# Changing a minibinder against UPF0235 protein E6J67_04260

The target is the bacterial UPF0235 protein E6J67_04260.

Target sequence: MVSKSDRAIKGAHVSIYRWVGPDLEISVHAQPGARRTETHGIHAEAIRIRIAARAVDGAANDALLGFLAEALRVPRRRCVLISGARSRKKQVRIESPDPARAQRTLAQWLQTSS

Starting binder: SKEERRRARAVRKFYRKIEKFIKKAKKSKNPEVKKHLEVLEDTLRLAKSQKDPESEIFDVFVANINHWKGRIEKALKKDKKRKKKKKKKR

Modelled complex:
């Protein structure tokens, strides 16, 4: 089998998350003002995350990064908001998480879609 | 449909290719390869468990399979280059 003939199954068009070397980049659709911070399936090619923080003074962004750091078992400083500081659509980089643990966590989030 | 059958054949061929790669790569004693193989095998299992091979979730797992295969290939290439470099030093 030739890899070029596998175009139909490459999955190259989906970018909910991707690995960039050792780093993990996640697309997030953030919903501030929730009762609990938790994932809620997929929305617009991003993981939907409800955030128990108001959308003021960076509180929601800070809560989001804290949630991701805990879920992916990395120090807070390794979770970096790389785009979307003032938008619901955000890109977050997780620096050098453990790949096996990170993938299991992400798989759980993707499989609980609604 | 004809399109569904074509995709099913492509998916089966892809799995066989990845399984063959895993079998070959398991012969390596490189710890980096062993660690990445664990992730690759888990991802292949997740892809196979999907009900709908046309779903976005299946596509994410396929992309990750290709990523980890690439990481393993790079690690195997480094080992070959080191062995060649040692032989040329003589």
């Amino acid at each position: 089998m030739v890899s070029k003939s596998d175009r139909a199954i490459k999955g190259a068009h989906v970018s909910i998350y991707r690995w960039v070397g050792p780093d993990l980049e996640i697309s997030v659709h953030a919903q501030p003002g929730a009762r609990r911070t938790e994932t809620h399936g997929i929305h617009a090619e991003a993981i939907r995350i409800r955030i128990a923080a108001r959308a003021v003074d960076g509180a929601a962004n800070d809560a989001l990064l804290g949630f991701l750091a805990e879920a992916l078992r990395v120090p807070r400083r390794r979770c970096v908001l790389i785009s979307g500081a003032r938008s619901r659509k955000k890109q977050v980089r997780i620096e050098s998480p453990d790949p096996a643990r990170a993938q299991r966590t992400l798989a759980q989030w993707l499989q609980t879609s609604s | 449909s004809k399109e569904e059958r074509r995709r099913a054949r492509a998916v089966r061929k892809f799995y066989r290719k990845i399984e063959k790669f895993i079998k070959k790569a398991k012969k390596s004693k490189n710890p980096e390869v062993k660690k990445h193989l664990e992730v690759l095998e888990d991802t292949l299992r997740l892809a196979k468990s999907q009900k709908d091979p046309e779903s976005e979730i299946f596509d994410v797992f396929v992309a990750n399979i290709n990523h980890w295969k690439g990481r393993i290939e790079k690690a195997l290439k480094k080992d070959k280059k080191r062995k060649k470099k040692k032989k040329k030093k003589r």

Every structure and outcome here is a computer prediction, and none is a measurement.

Variant 1. We change the binder from V to H at position 60 and N to R at position 66. The predicted verdict is a large loss. Both sit in the third helix, where V60 rests against target I16 and Y17, while N66 only grazes target K10. The variant has no reliable placement on the target. A polar ring may suit that greasy patch poorly, though either change could be responsible. We keep the starting design as the current lead.

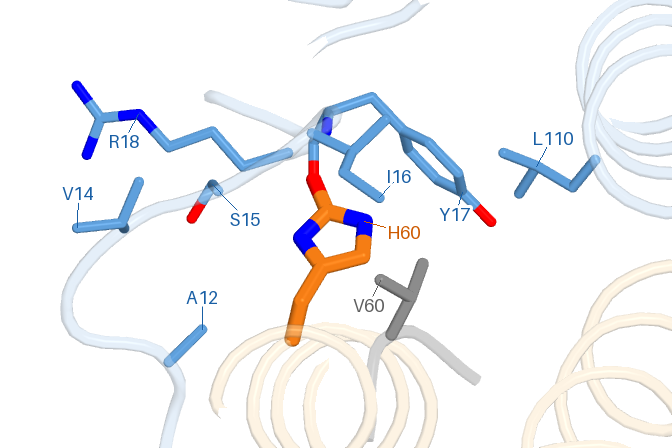
V to H at binder position 60 near target I16 and Y17, with the old side chain gray, the new one orange and target residues blue. Each close-up shows one of several predicted models, with close polar atoms joined by dashes; a bond that most other predictions lack is treated as absent in the text.

Variant 2. Next come V to P at position 39 and L to E at position 46, in the second helix. The predicted effect on binding is strongly unfavorable. Binder V39 lies against target P99 and A100, and its backbone hydrogen bonds to target Q103. Binder L46 brushes target A107 and Q111. Proline tends to disrupt helices and glutamate brings charge beside an alanine, so either might explain why no convincing complex emerges.

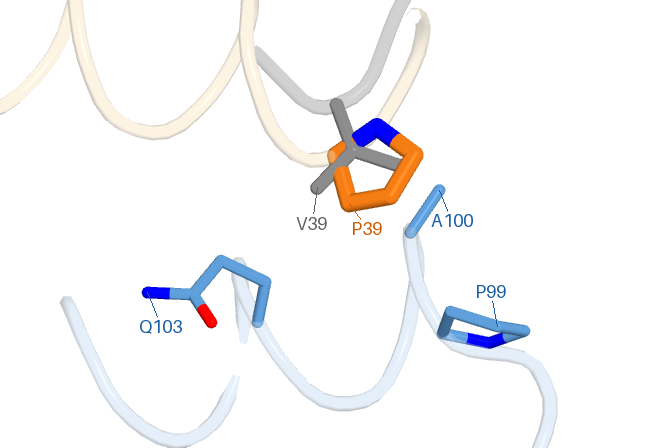
V to P at position 39, near target P99, A100 and Q103.

Variant 3. If I had to sum up F to M at position 61 with R to F at position 71, the prediction would be neutral. In the binder's third helix, F61 leans on target A107, whereas methionine just reaches target Y17. Binder R71 hydrogen bonds to the backbone of target G21; phenylalanine cannot, and lies against that glycine instead. The trade appears tolerated, but we do not carry it forward.

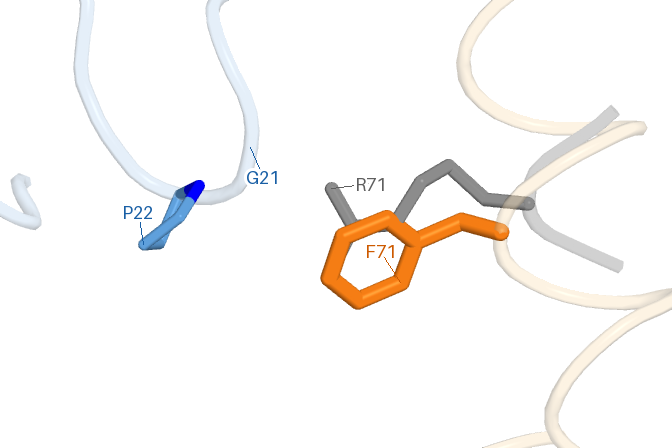
R to F at position 71, near target G21 and P22.

Variant 4. With D to Q at position 42 and L to Q at position 46, the binder is expected to hold the target more loosely. Binder D42 and L46 only skim the target's helix, at R104 and at A107 and Q111 respectively. The new placement is uncertain. Losing a negative charge near arginine could matter, as could losing a hydrophobic side chain, but such light contacts explain little.

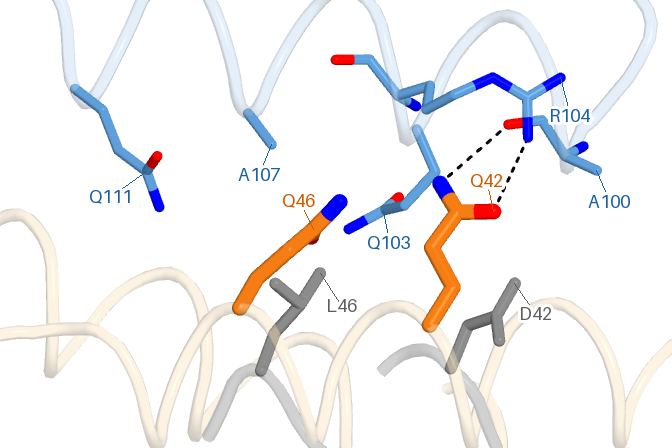
D to Q at position 42 and L to Q at position 46, near target R104, A107 and Q111.

Variant 5. Now K to R at position 17 and W to R at position 68: a predicted steep regression from the current lead. Binder K17, in the first helix, has no lasting contact, but W68, in the third, nestles against target W19 and P99. The variant finds no dependable pose. I suspect position 68, since charged arginine is a poor substitute for an aromatic ring against those nonpolar rings.

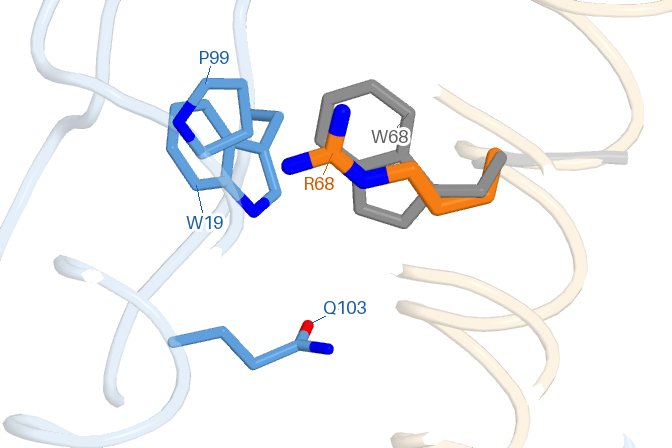
W to R at position 68, overlaid on the earlier pose near target W19 and P99.

Variant 6. We try V to Q at position 39 and V to Y at position 60. The computed verdict is a heavy loss. Binder V39 covers target P99 and A100, and V60 covers target I16 and Y17. Both replacements are larger and more polar, and the complex no longer settles clearly. These spots may prefer compact hydrophobic residues, although we cannot separate the two.

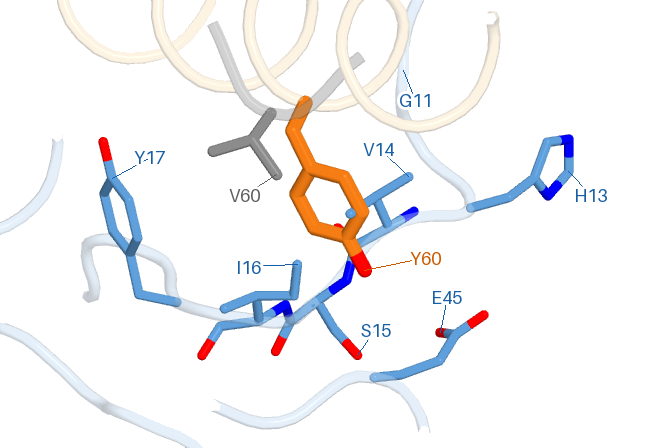
V to Y at position 60, overlaid on the earlier pose near target I16 and Y17.

Variant 7. For F to Y at position 14 and V to I at position 62, the predicted effect is essentially null. These residues, in the binder's first and third helices, both touch target I9 before and after, and binder V11 now joins them. Conservative changes seem to preserve this hydrophobic cluster without improving it. The current lead stands.

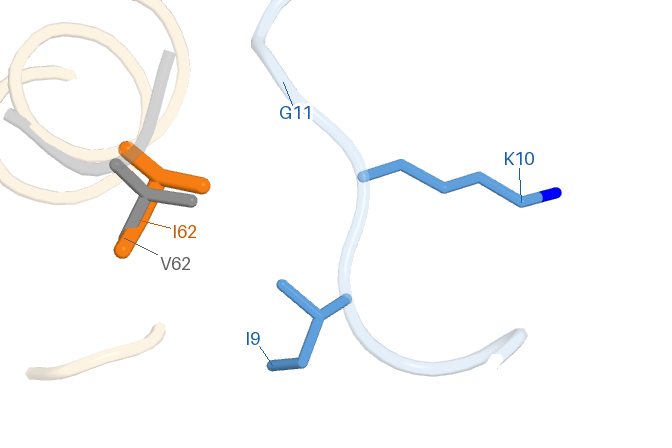
V to I at position 62, near target I9, K10 and G11.

Variant 8. My summary of T to Q at position 43 with F to W at position 61 is much worse, as modelled. Binder T43, in the second helix, touches and hydrogen bonds to target Q103, while F61 meets target A107. Both side chains grow, perhaps crowding the target's helix, but without a trustworthy pose that remains a guess.

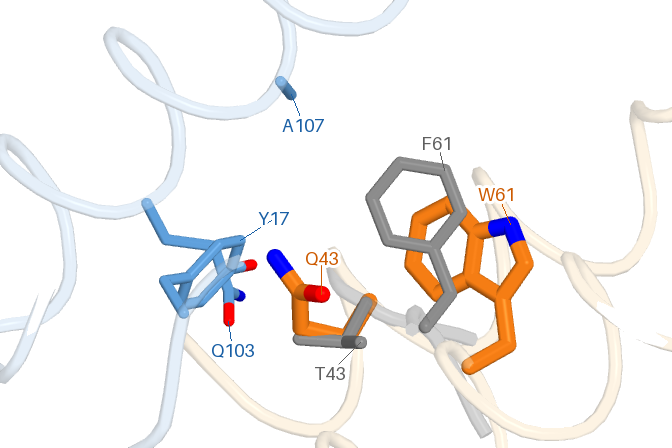
T to Q at position 43 and F to W at position 61, overlaid on the earlier pose near target Q103 and A107.

Variant 9. Given K to Q at position 17 and H to F at position 67, the binder is predicted to bind far more weakly. Binder K17 makes no regular contact, while H67, in the third helix, lies on target W19. Phenylalanine looks a reasonable partner for tryptophan, yet no clear binding mode survives. Histidine's smaller size or polar nitrogens may matter, though neither change is tested alone.

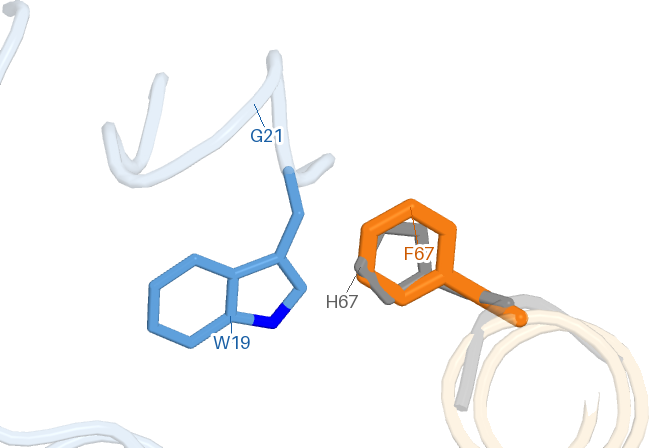
H to F at position 67, near target W19 and G21.

Variant 10. Here are E to F at position 54 and N to T at position 64: a large predicted improvement on the current lead. Binder position 54, in a loop, has no persistent target contact either way. In the third helix, T64 keeps asparagine's hydrogen bond to target Y17 but no longer packs against it. Binder T43 also loses its bond to target Q103. The contacts do not explain the gain. We carry both changes forward as the current lead.

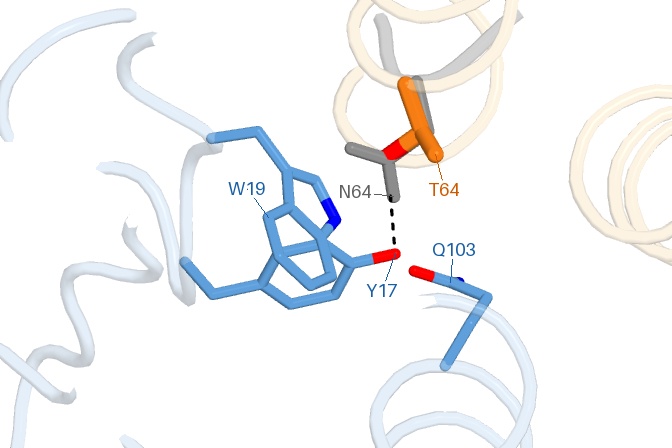
N to T at position 64, near target Y17, W19 and Q103.

Variant 11. We test E to M at position 56 and I to K at position 57, early in the third helix. The predicted verdict is neutral. Binder E56 sits against target E45, like charge against like; methionine removes that repulsion and also reaches target I16. Binder position 57 leaves target I42 to touch target L110 and hydrogen bond to its backbone, while binder T64 loses its bond to target Y17. Gains and losses may cancel, and we keep neither change.

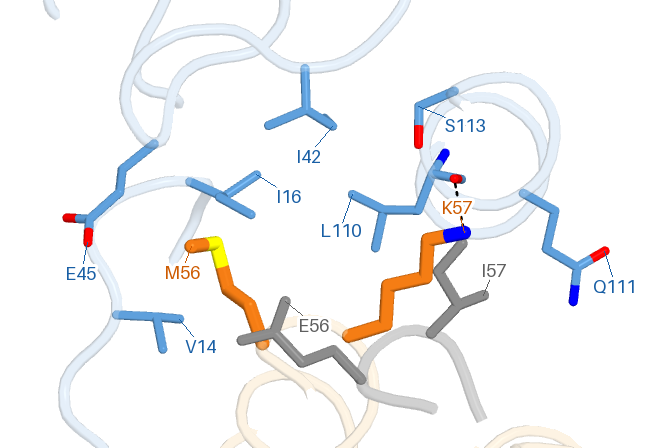
E to M at position 56 and I to K at position 57, near target I16, I42, E45 and L110.

Variant 12. The computed effect of E to H at position 38 with I to L at position 57 is unfavorable. In the current lead, binder E38, in the second helix, forms a salt bridge with target R104; histidine holds no contact. Binder position 57 shifts from target I42 to L110. A similar shift is tolerated in the previous variant, so the lost charge pair is the likelier cause.

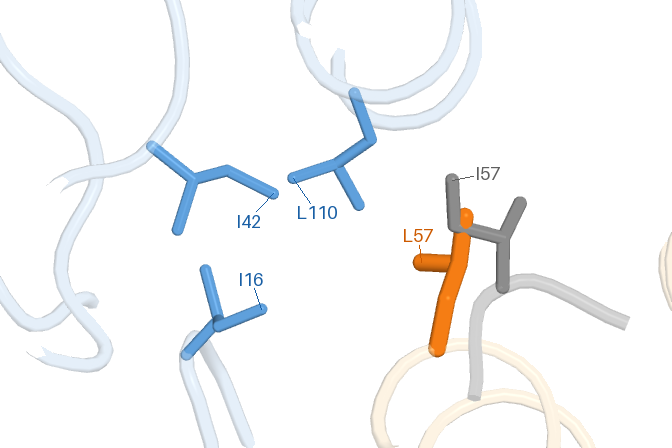
I to L at position 57, near target I16, I42 and L110.

Variant 13. I would sum up L to A at position 46 with V to A at position 60 as far worse in prediction. Binder L46 now rests on target A107, and V60 on target Y17. Trimming both to methyl groups plausibly leaves too little hydrophobic surface to hold the binder, and its placement becomes doubtful.

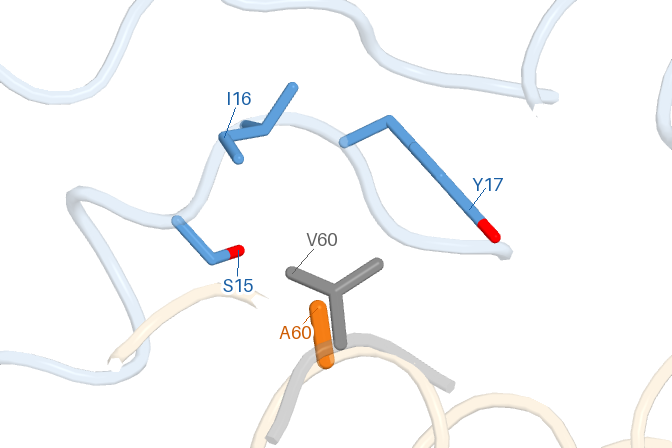
V to A at position 60, overlaid on the earlier pose near target I16 and Y17.

Variant 14. With K to I at position 35 and L to R at position 46, we expect much looser binding. Binder K35, in the second helix, forms a salt bridge with target D98 and touches target P99. Isoleucine cannot make that bridge, and arginine puts a charge where leucine meets target A107. Either could account for the lack of a credible complex.

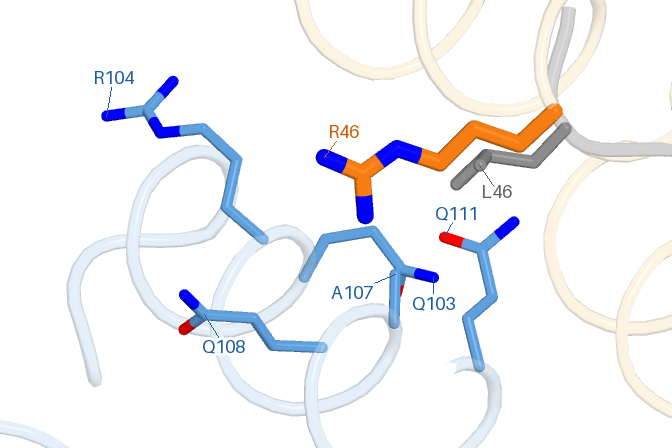
L to R at position 46, overlaid on the earlier pose near target R104, A107 and Q111.

Variant 15. Consider E to A at position 56 and W to F at position 68: a predicted improvement on the current lead. Binder A56 still touches target E45, without the opposing negative charge, and F68 keeps tryptophan's contacts with target W19 and P99. Binder T43 regains its bond to target Q103, while I57 loses target I42 and T64 its bond to target Y17. Charge relief may help, but it brings no net gain in variant 11, so the smaller ring may matter too. Both changes enter the current lead.

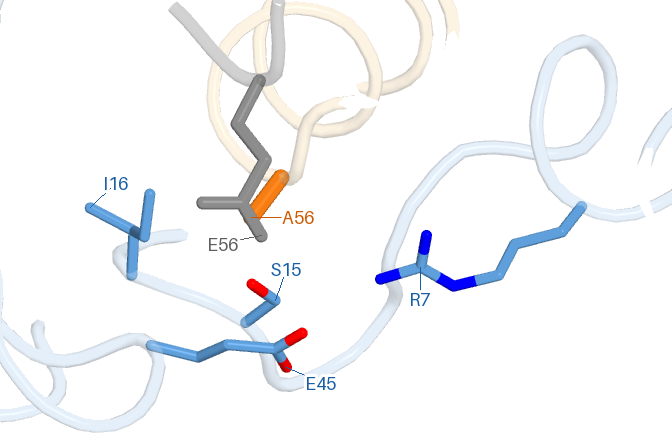
E to A at position 56, near target I16 and E45.

Variant 16. We make R to Q at position 6 and V to L at position 11. The modelled verdict is neutral. In the binder's first helix, position 6 has no stable contact either way, and leucine gives up valine's faint touch on target I9. Elsewhere, binder E38 meets target A100 and R71 meets target G21. These two positions seem peripheral, and the current lead stays.

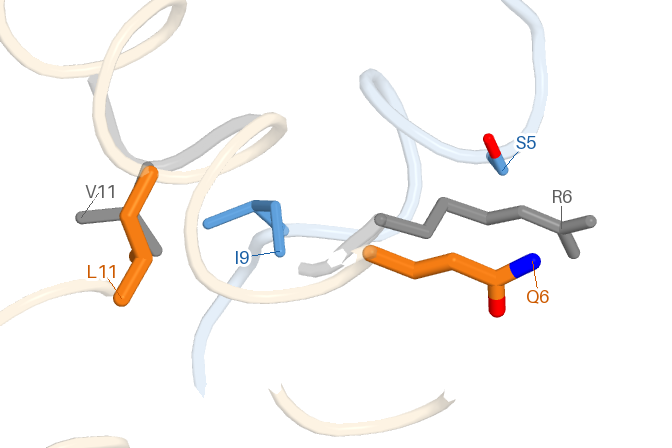
R to Q at position 6 and V to L at position 11, near target S5 and I9.

Variant 17. For K to A at position 13 and F to Y at position 61, the predicted effect is favorable. Binder position 13, in the first helix, has no sustained contact in either form. Binder F61 by now lies against target L110, as does tyrosine, and T43 again loses its bond to target Q103. Alanine may steady the helix, or the hydroxyl may suit the interface edge, but the contacts show no clear cause. This becomes the current lead.

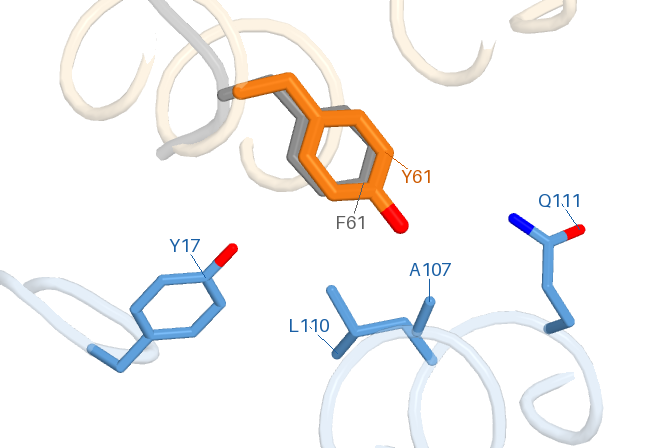
F to Y at position 61, near target Y17, A107 and L110.

Variant 18. My word for A to E at position 10 with G to K at position 70 is neutral, by prediction. In the first helix, binder E10 just brushes target M1, where alanine has no regular partner. Position 70, in the third helix, has none before or after, and binder V60 slips off target I16. The new charges probably face mostly solvent, and we keep neither.

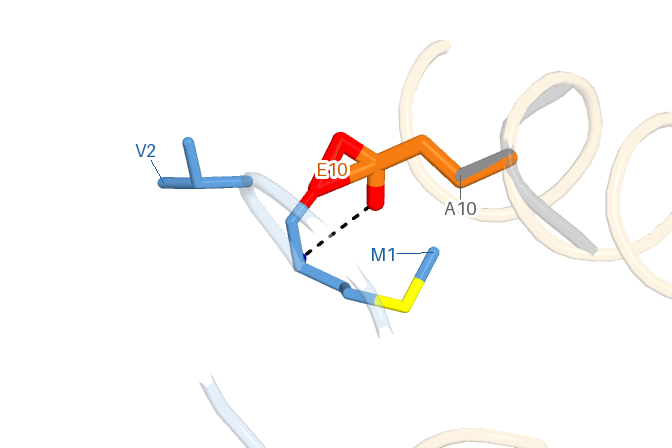
A to E at position 10 near target M1 and V2, with the old binder overlaid on the new pose.

The best design is variant 17, which carries the paired changes from variants 10, 15 and 17. It is predicted to bind far better than the start, with a confidently modelled interface.

Final binder: SKEERRRARAVRAFYRKIEKFIKKAKKSKNPEVKKHLEVLEDTLRLAKSQKDPFSAIFDVYVATINHFKGRIEKALKKDKKRKKKKKKKR

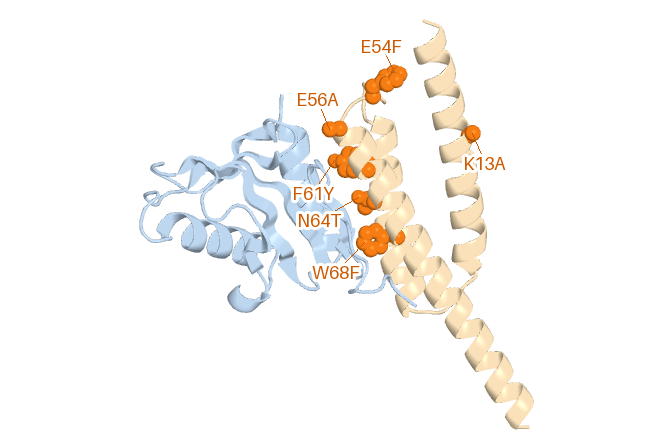
The final complex, with the target pale blue, the binder pale orange and side chains that differ from the start as orange spheres.

So what does this target want? The predictions favor hydrophobic cover from the binder's second and third helices: V39 on target P99, A100 and Q103, L46 on target A107, V60 on target I16 and Y17, and I57 and Y61 on target L110. They favor rings around target W19, with binder F68 also reaching target P99 and H67 hydrogen bonding to the backbone of target G21. Binder R71 bonds there too, though it appears replaceable.

They also favor binder K35 opposite target D98, an acid at position 38 near target R104, and small, uncharged A56 beside target E45. Keep F54, T64 and A13, although their contributions are unexplained. Avoid proline or glutamine at position 39, polar or shortened side chains at 46, departures from valine at 60, and arginine at 68, and be wary of tryptophan at 61 and phenylalanine at 67. Since every change comes paired with another, each of these preferences is an inference.